# Tuning an antibody against a Photorhabdus RNase A-like domain

The target, from a Photorhabdus RNase A-like domain-containing protein: MRARLSNISRASTFYSQDVAEKVISKAIRENQTRIITLVKHLPKEKSFTIDYISNTPIGFGVTKGSQSIEELYKARVVFLTSEYNGQPYYILTAYPKFN

The starting antibody Fv: VH: DVQLQESGPSLVKPSQTLSLTCSVTGDSFRFDDWSWIRKFPGNRLEYMGFVSVRGTAKYNPSLKSRISITRDTSKNQYYLDLNSVTTEDTATYYCANDSLEYWGQGTLVTVSA VL: DIVLTQSPATLSVTPGNSVSLSCRASQSVKRLLHWYQQKSHESPRLLIKYASELASGIPSRFSGSGSGTDFTLSINSVETEDFGMYFCQQELGSHPTFGGGTKLEIK

Predicted structure:
């Protein structure tokens, strides 16, 4: 029998809202030139991402079917080229990435 | 990770509409833009267009009168419709995410009488 | 459209030797140029993003350089698994465009 009865899925979250805000702020600060270039040249309503790696854990993840929790160090910040509050972009979401 | 799978007919007659579906599974992620790219015989790649996270589409000007890219976020499916096809539309069609980091396996569509 | 011209069209190499592949843009694309590998019957695989950043999981023998209009993909000590097509792609213009490709084949 070779039935796959379910797909494995993963979920991740930051330890707190404060951690998420700090990660987003650092990601922006460390990537300002790239963000400005992408925002100037991508079409409106286009998403793009910036990855950030922390020296310390920023969140955790779980994989369906696993009993263990993974500490996570990477984050992905998702931007949208759309005007918001006088800025030519805004952040759609951010999440920890699996290692 | 993210997995993408194209589906649809492998043979389409000239003047008909080519319709393909991209199904997205995995870790993510309704927060991406989704693109269609095709590869012609002879290895030429052409970006066709995308649909944004907000449902807005933008197309390669060479196709804009014939192309529609849409989505159903409740199903994580993204659709390509290419109207009035000719034999010159014979190609392998790929879906991909906005950064073109994740690609589907591709589906060959032949346009022939 | 921004045209990307890749050269040579075909490059024959003995495994273990190093190669460089060229991509030239019809106008500046700054550093918004990416490189892909495509082997037979496979989808394109992202190798280098933003001219010089190695994509996740890509061996360090791959590297990229350049800005503006002239870009190079280098493979140090080519391995048998590296044979296939290589494409550059720009992200600056109104829509992405791709180069015509370089076929890397065994000599």
């Amino acid at each position: 029998m070779r039935a796959r009865l379910s797909n494995i899925s993963r979920a991740s979250t930051f330890y707190s809202q404060d951690v998420a805000e700090k990660v987003i702020s650092k990601a922006i600060r460390e990537n300002q030139t790239r963000i400005i270039t992408l925002v100037k040249h991508l079409p409106k309503e286009k998403s793009f991402t910036i990855d950030y790696i922390s020296n310390t854990p920023i969140g955790f993840g779980v994989t369906k079917g696993s009993q263990s929790i993974e500490e996570l160090y990477k984050a992905r910040v998702v931007f949208l080229t759309s005007e918001y509050n006088g800025q030519p972009y805004y952040i759609l979401t951010a999440y920890p990435k699996f290692n | 990770d993210v997995q993408l799978q194209e589906s649809g007919p492998s043979l389409v007659k000239p003047s008909q509409t080519l319709s393909l579906t991209c199904s997205v599974t995995g870790d993510s992620f309704r927060f991406d833009d989704w693109s269609w790219i095709r590869k012609f015989p002879g290895n030429r790649l052409e970006y066709m267009g995308f649909v944004s996270v907000r449902g807005t589409a933008k197309y390669n000007p060479s196709l804009k009168s014939r192309i529609s890219i849409t989505r159903d976020t409740s199903k994580n499916q993204y659709y390509l419709d290419l109207n009035s096809v000719t034999t010159e539309d014979t190609a392998t069609y790929y879906c991909a995410n906005d950064s073109l980091e994740y690609w589907g396996q591709g589906t060959l569509v032949t346009v022939s009488a | 459209d921004i045209v990307l011209t890749q050269s040579p069209a075909t490059l024959s190499v003995t495994p273990g030797n190093s190669v460089s592949l060229s991509c030239r843009a019809s106008q500046s694309v700054k550093r918004l140029l990416h490189w892909y590998q495509q082997k037979s019957h496979e989808s394109p695989r992202l190798l280098i993003k933003y001219a010089s950043e190695l994509a996740s999981g890509i061996p360090s023998r791959f590297s990229g350089s350049g800005s503006g209009t002239d870009f190079t993909l280098s493979i140090n000590s080519v391995e048998t698994e590296d044979f296939g097509m290589y494409f550059c792609q720009q992200e600056l213009g109104s829509h992405p465009t791709f180069g015509g490709g370089t076929k890397l084949e065994i000599k």

Antibody residues carry HC (heavy chain) or LC (light chain), and residues without a prefix are the target's. Numbering runs sequentially along each chain, not by an antibody scheme.

The site spans a helix bearing R34, T37, L38 and H41, a strand running from E45 through T49, and further strands that contribute R76, L80, L92, T93 and Y95. Every structure and binding outcome here comes from prediction, not measurement.

## 1. What do HC D33F and LC Y50H do?

HC D33, in CDR-H1, forms a salt bridge with K46 and hydrogen bonds with S47. LC Y50, in CDR-L2, rests against R34 and L38.

Result: Predicted affinity falls sharply, and the starting design remains the running best. The variant cannot be placed reliably. Phenylalanine cannot supply aspartate's polar bonds, a plausible cost, though histidine may contribute.

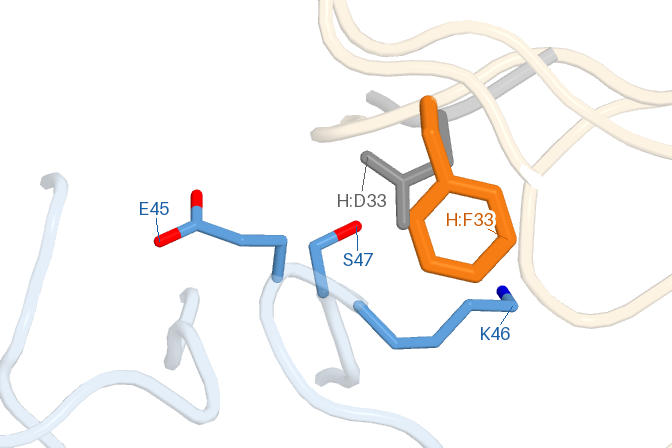
HC D33F laid onto the earlier pose near E45, K46 and S47, with the old side chain gray, the new one orange and target residues blue. Each close-up shows one of several predicted models, with close polar atoms joined by dashes; the text follows the consensus of the predictions, so the two can differ.

## 2. How do HC F29L and HC K58Y fare?

HC F29 in CDR-H1 has no lasting target contact, while HC K58 in CDR-H2 lies against P43.

Result: The modelled interaction gets much weaker. With no dependable pose, the cause is uncertain. Leucine might undermine the loop's internal packing, or tyrosine might fit poorly beside P43.

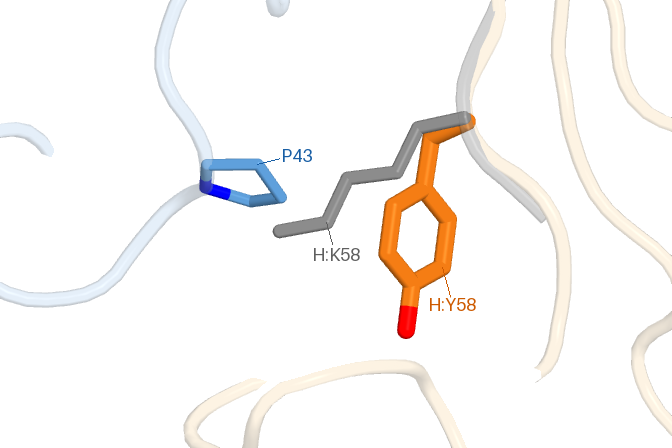
HC K58Y near P43, laid onto the earlier pose.

## 3. Do HC S52G and LC H95N make a difference?

HC S52 in CDR-H2 sits against E45. LC H95 in CDR-L3 has no regular partner on the target.

Result: Predicted binding is about the same, and neither change is kept. Neither new residue holds a target contact, which suggests that the serine's contact with E45 is dispensable.

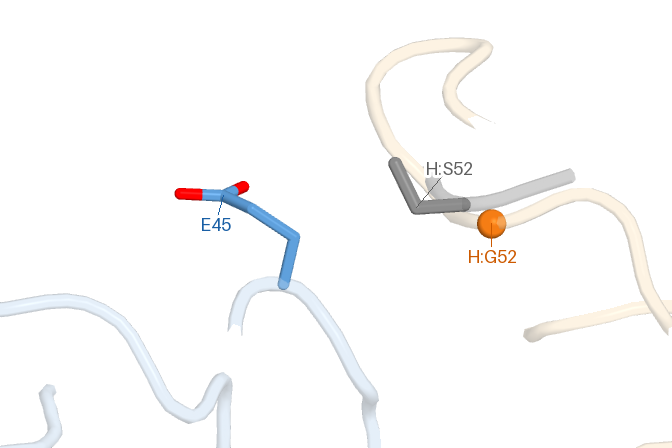
HC S52G beside E45.

## 4. What happens with HC S28R and LC Y50W?

Both side chains grow. HC S28 in CDR-H1 only grazes Y95, and LC Y50 lies against R34 and L38.

Result: The pair is predicted to be harmless, with no real gain, and is not adopted. Arginine meets Y95 and hydrogen bonds to the S12 backbone, while tryptophan contacts R34 and T37. LC K30 loses its hydrogen bond to H41, so gains and losses may cancel.

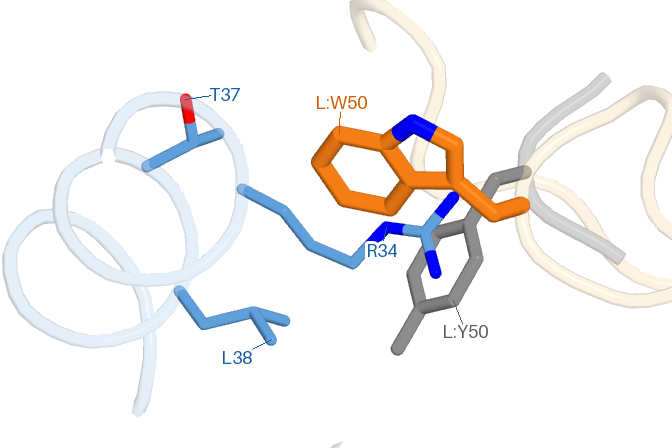
LC Y50W with R34, T37 and L38.

## 5. Where do HC D98K and LC E91S lead?

HC D98 in CDR-H3 hydrogen bonds to S47. LC E91 in CDR-L3 brushes L38 and L42.

Result: This variant is predicted to bind far more weakly. No trustworthy pose emerges, but a long, positive lysine near K46 could be repelled. The serine's share is unknown.

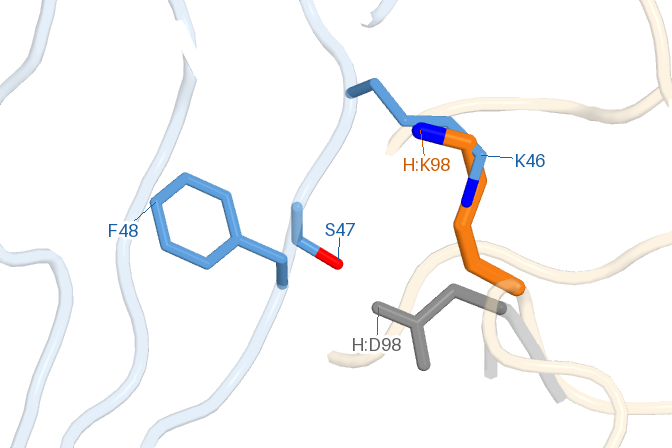
HC D98K laid onto the earlier pose, with K46, S47 and F48.

## 6. What comes of HC V53P and LC L32Q?

HC V53 in CDR-H2 nestles against L80 and L92, and LC L32 in CDR-L1 against T37 and L38.

Result: Predicted binding is weaker. The pose is uncertain, but both changes could disturb nonpolar packing: proline constrains the backbone, and glutamine adds a polar amide.

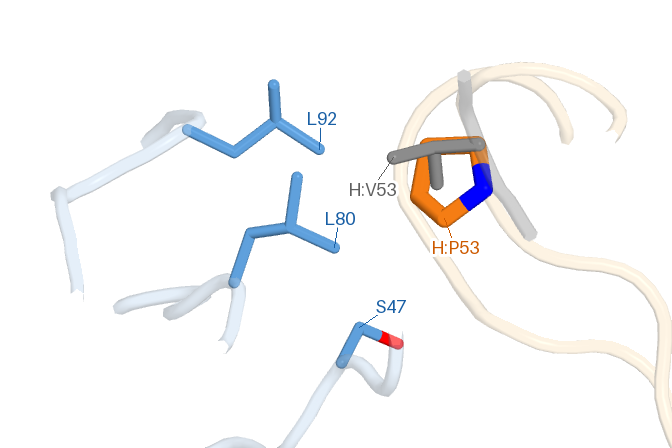
HC V53P with S47, L80 and L92.

## 7. What is the effect of HC D98N and LC L92I?

Both changes roughly preserve size. HC D98 hydrogen bonds to S47, and LC L92 in CDR-L3 leans on H41.

Result: Predicted affinity rises sharply, and both changes enter the running best. HC N98 hydrogen bonds to K46 and the S47 backbone, while LC I92 stays on H41. Elsewhere, HC D27 gains a salt bridge with R10, although the HC D33 backbone bond to S47 and the LC K30 bond to H41 disappear. An amide can both donate and accept hydrogen bonds, which may suit this strand, but neither change is tested alone.

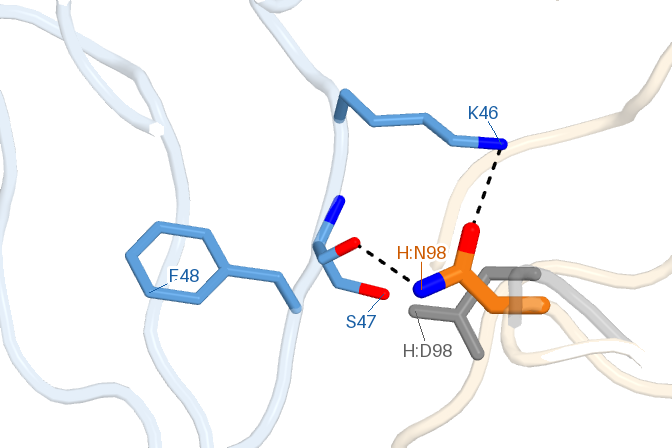
HC D98N with K46, S47 and F48.

## 8. How do HC S52T, HC T56S and LC I92K play out?

In CDR-H2, HC S52 now only skims E45, while HC T56 presses against it. LC I92 contacts H41.

Result: The modelled interaction gets weaker. HC T52 still skims E45 and LC K92 still meets H41, but HC S56 loses contact. The HC D27 bridge to R10 also goes, as do HC R54's contacts with L80 and S82. These scattered losses may add up.

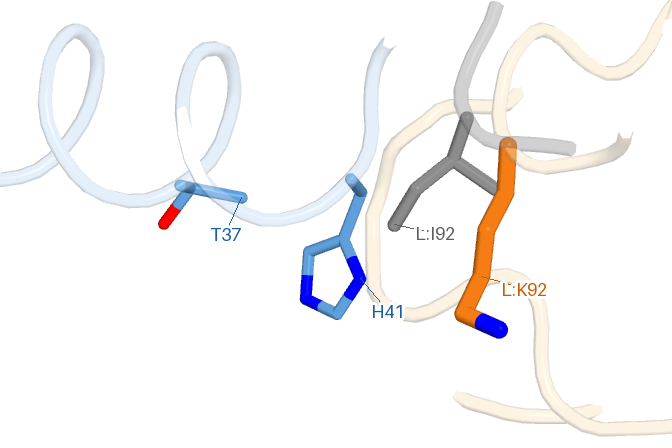
LC I92K with T37 and H41.

## 9. What follows from HC D32N and HC S52G?

Both old contacts are light: HC D32 in CDR-H1 with S47, and HC S52 with E45.

Result: The variant is predicted to bind more tightly and becomes the running best. Asparagine still grazes S47, and glycine makes no lasting contact. Packing shifts around them, with HC V53 gaining L80 and HC R54 trading L80 for E45, while HC D27 loses its R10 bridge and HC S28 leaves Y95. The loops may settle better. Since glycine brought no gain in variant 3, the asparagine or the changed background may matter.

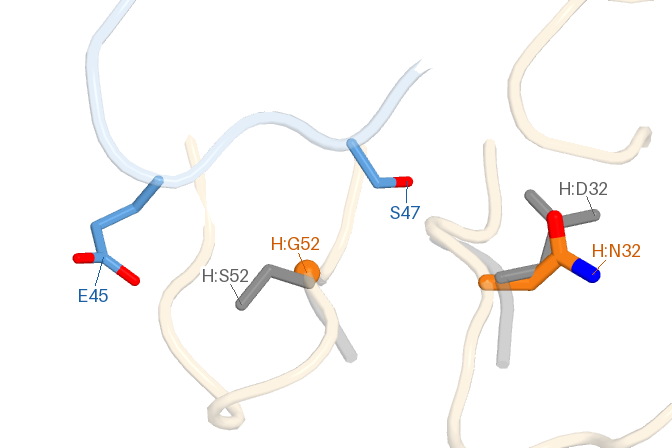
HC D32N and HC S52G with E45 and S47.

## 10. What do HC F31G and HC Y102P bring?

Two aromatic rings are replaced. HC F31 in CDR-H1 lies on T93, and HC Y102 in CDR-H3 brushes R76 and K97.

Result: Predicted binding is much weaker. Glycine only skims V78 and L92, proline holds no contact, and HC E101 loses its salt bridge with R76. Lost ring packing and a distorted CDR-H3 are both plausible causes.

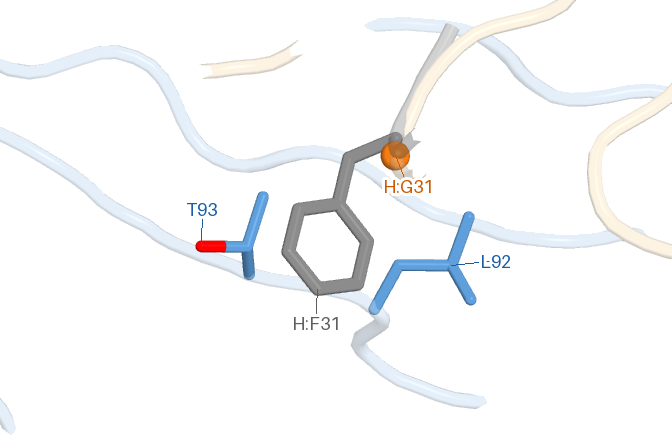
HC F31G with L92 and T93.

## 11. How does the design respond to HC F50R and HC Y102F?

HC F50 in CDR-H2 lies against K46. HC Y102 makes glancing contact with R76 and K97.

Result: Predicted affinity falls. HC F102 just reaches R76. HC R50 still contacts K46 but puts a positive charge beside it, and HC D33 loses its K46 salt bridge and its packing against S47. Repulsion probably outweighs the contacts gained elsewhere.

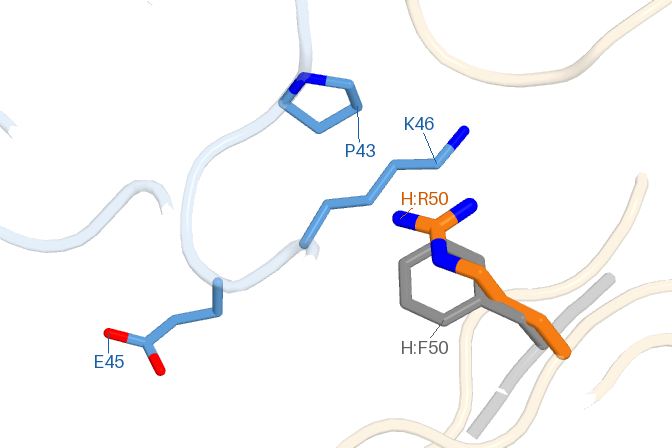
HC F50R with P43, E45 and K46.

## 12. What about HC D27V, HC D33Y and HC Y102W?

HC D27 in CDR-H1 now touches and hydrogen bonds to Y95. HC D33 holds K46 and S47, and HC Y102 grazes R76 and K97.

Result: Together they are predicted to be very harmful. The pose shifts, valine loses Y95, and tryptophan makes only faint contacts. HC Y33 hydrogen bonds to E45 and meets L80 and L92, which HC V53 gives up. The ring seems to displace a neighbour while sacrificing the K46 salt bridge.

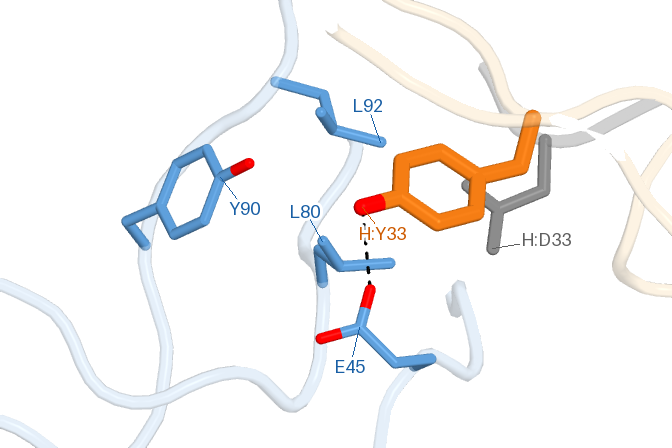
HC D33Y with E45, L80, Y90 and L92, the old binder laid onto the new pose.

## 13. Do HC S28D and HC D33E change the picture?

HC S28 currently has no stable contact. HC D33, paired with K46 and S47, keeps its charge but grows by one carbon.

Result: The modelled interaction gets far weaker. HC D28 meets Y95, and HC E33 retains the K46 bridge and S47 backbone bond but loses the bond to the S47 side chain. Framework residue LC K49 also loses a salt bridge with D51. Exact reach may matter as well as charge, though the added acid could also hurt.

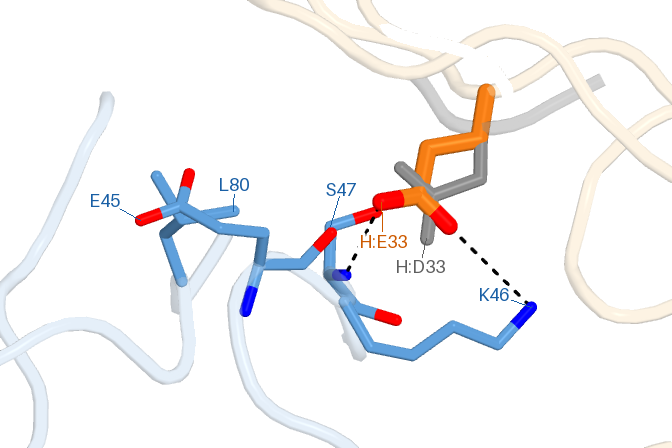
HC D33E with E45, K46, S47 and L80.

## 14. How do HC D27N and HC Y102D perform?

HC D27 hydrogen bonds to Y95 and rests against it, while HC Y102 sits at the fringe of R76 and K97.

Result: Predicted affinity holds roughly steady, and the running best stays. Asparagine only brushes I8 and R10, and aspartate has no regular partner. Neither old side chain appears essential.

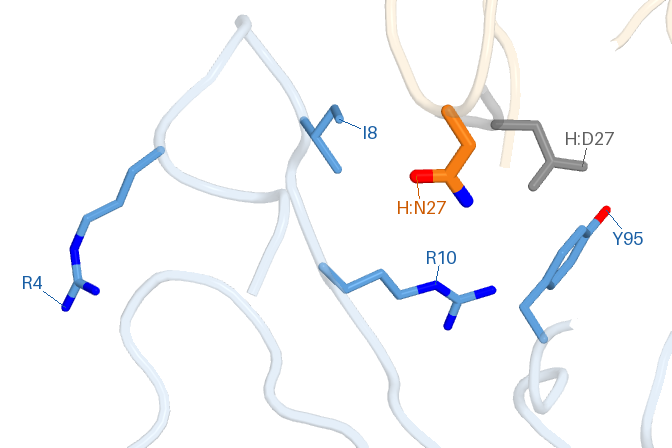
HC D27N with R4, I8, R10 and Y95.

## 15. What happens with HC S28K, HC D33N and LC Y50R?

Each change makes the antibody more positive. HC S28 has no fixed partner, HC D33 engages K46 and S47, and LC Y50 contacts R34.

Result: Predicted affinity drops steeply. No reliable pose is found. Asparagine cannot form the K46 salt bridge and arginine could repel R34, so either might explain the loss.

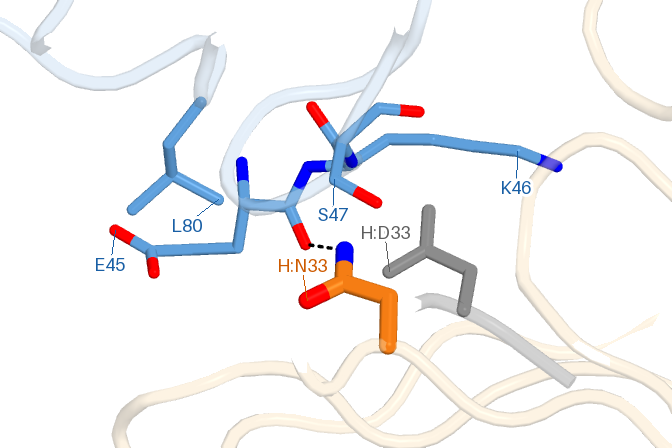
HC D33N with E45, K46, S47 and L80.

## 16. Where do HC N32D and LC I92F take the design?

HC N32, which grazes S47, reverts to aspartate. LC I92, against H41, becomes aromatic.

Result: This variant is predicted to bind more weakly. Both positions keep their contacts and HC D33 regains a backbone bond to S47, so the contacts do not explain the decline. A preference for HC N32 would fit variant 9, but phenylalanine could equally be responsible.

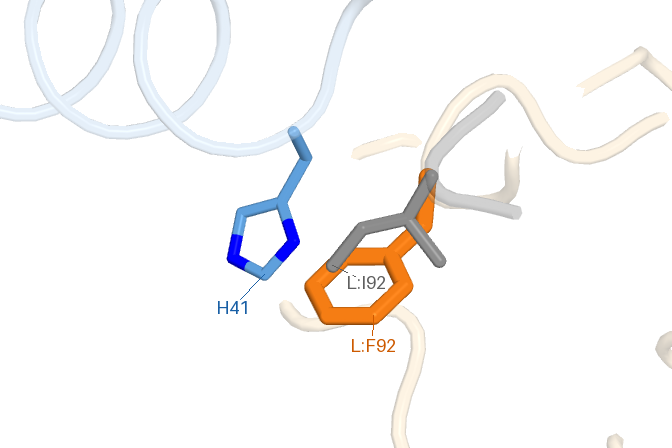
LC I92F beside H41.

## 17. What do HC S99N, LC K30I and LC R31D do?

HC S99 in CDR-H3 and LC R31 in CDR-L1 have no lasting contacts. LC K30 lightly touches T37 and H41.

Result: Predicted binding is stronger, and all three changes join the running best. HC N99 hydrogen bonds to T49, LC I30 settles against T37 and H41, and LC D31 forms a salt bridge with R34. HC R54 also regains L80. Less positive charge near R34 probably helps, but any of the three could contribute.

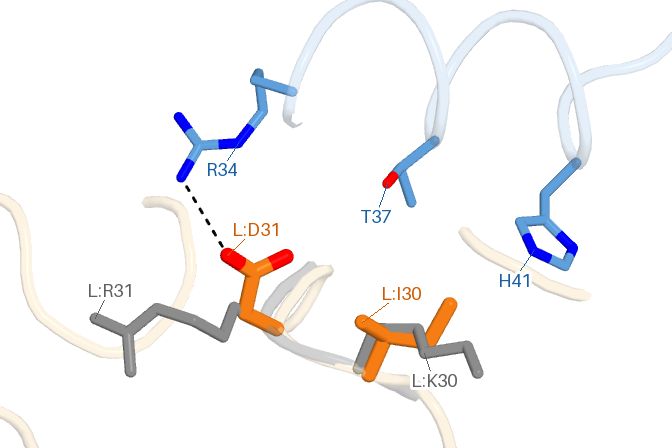
LC K30I and LC R31D with R34, T37 and H41.

## 18. How do HC N32S and LC Y50E fare?

HC N32 skims S47, and LC Y50 rests on R34 and L38.

Result: The pair is predicted to be strongly harmful. Serine still skims S47. Glutamate forms a salt bridge with R34 but gives up the ring's packing. LC L32 loses T37, and the bridges from HC E101 to K97 and LC K49 to D51 break. The new charge pair apparently cannot repay those losses.

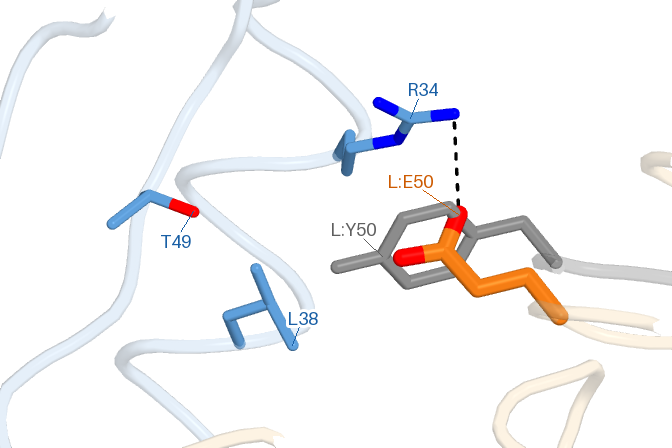
LC Y50E with R34, L38 and T49.

## The overall best design

Variant 17 is the overall best and is predicted to bind far more tightly than the start. It carries HC D32N, HC S52G, HC D98N, HC S99N, LC K30I, LC R31D and LC L92I.

Its sequence: VH: DVQLQESGPSLVKPSQTLSLTCSVTGDSFRFNDWSWIRKFPGNRLEYMGFVGVRGTAKYNPSLKSRISITRDTSKNQYYLDLNSVTTEDTATYYCANNNLEYWGQGTLVTVSA VL: DIVLTQSPATLSVTPGNSVSLSCRASQSVIDLLHWYQQKSHESPRLLIKYASELASGIPSRFSGSGSGTDFTLSINSVETEDFGMYFCQQEIGSHPTFGGGTKLEIK

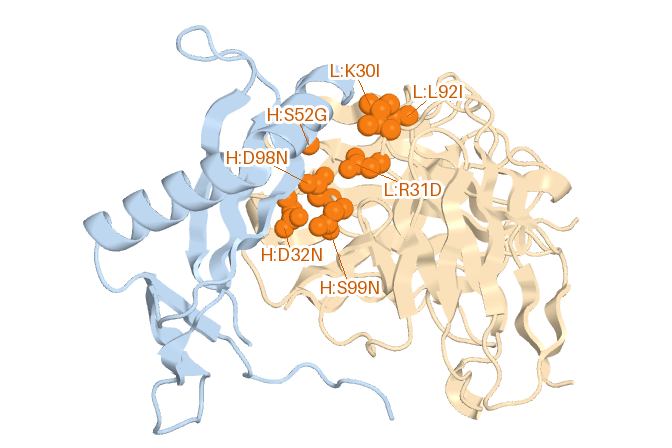
The final complex, with the target pale blue, the antibody pale orange and side chains that differ from the start as orange spheres.

## What this target wants from a binder

Because every variant combines changes, preferences at single positions are inferences.

Along the K46 to T49 strand, the predictions favor short polar side chains: HC D33 for K46 and S47, and the amides of HC N98 and HC N99 for further hydrogen bonds. Every variant replacing HC D33, even with glutamate or asparagine, has much weaker predicted binding.

Around that polar centre, they favor nonpolar packing from HC F31 on T93, HC F50 on K46, and HC V53 on L80 and L92. Complementary charges complete the surface, with HC R54 facing E45, HC E101 facing R76 and K97, and LC K49 facing D51.

On the helix, they favor aliphatic side chains at LC I30, LC L32 and LC I92 to cover T37, L38 and H41. The acids LC D31 and LC E53 pair with R34, alongside a large aromatic ring at LC Y50, where tryptophan also appears tolerated.

The predictions argue against positive charge beside K46 or R34, proline in the contacting loops, and trading established packing for a new polar bond. Peripheral positions such as HC D27 and HC S28 appear to leave more room for change.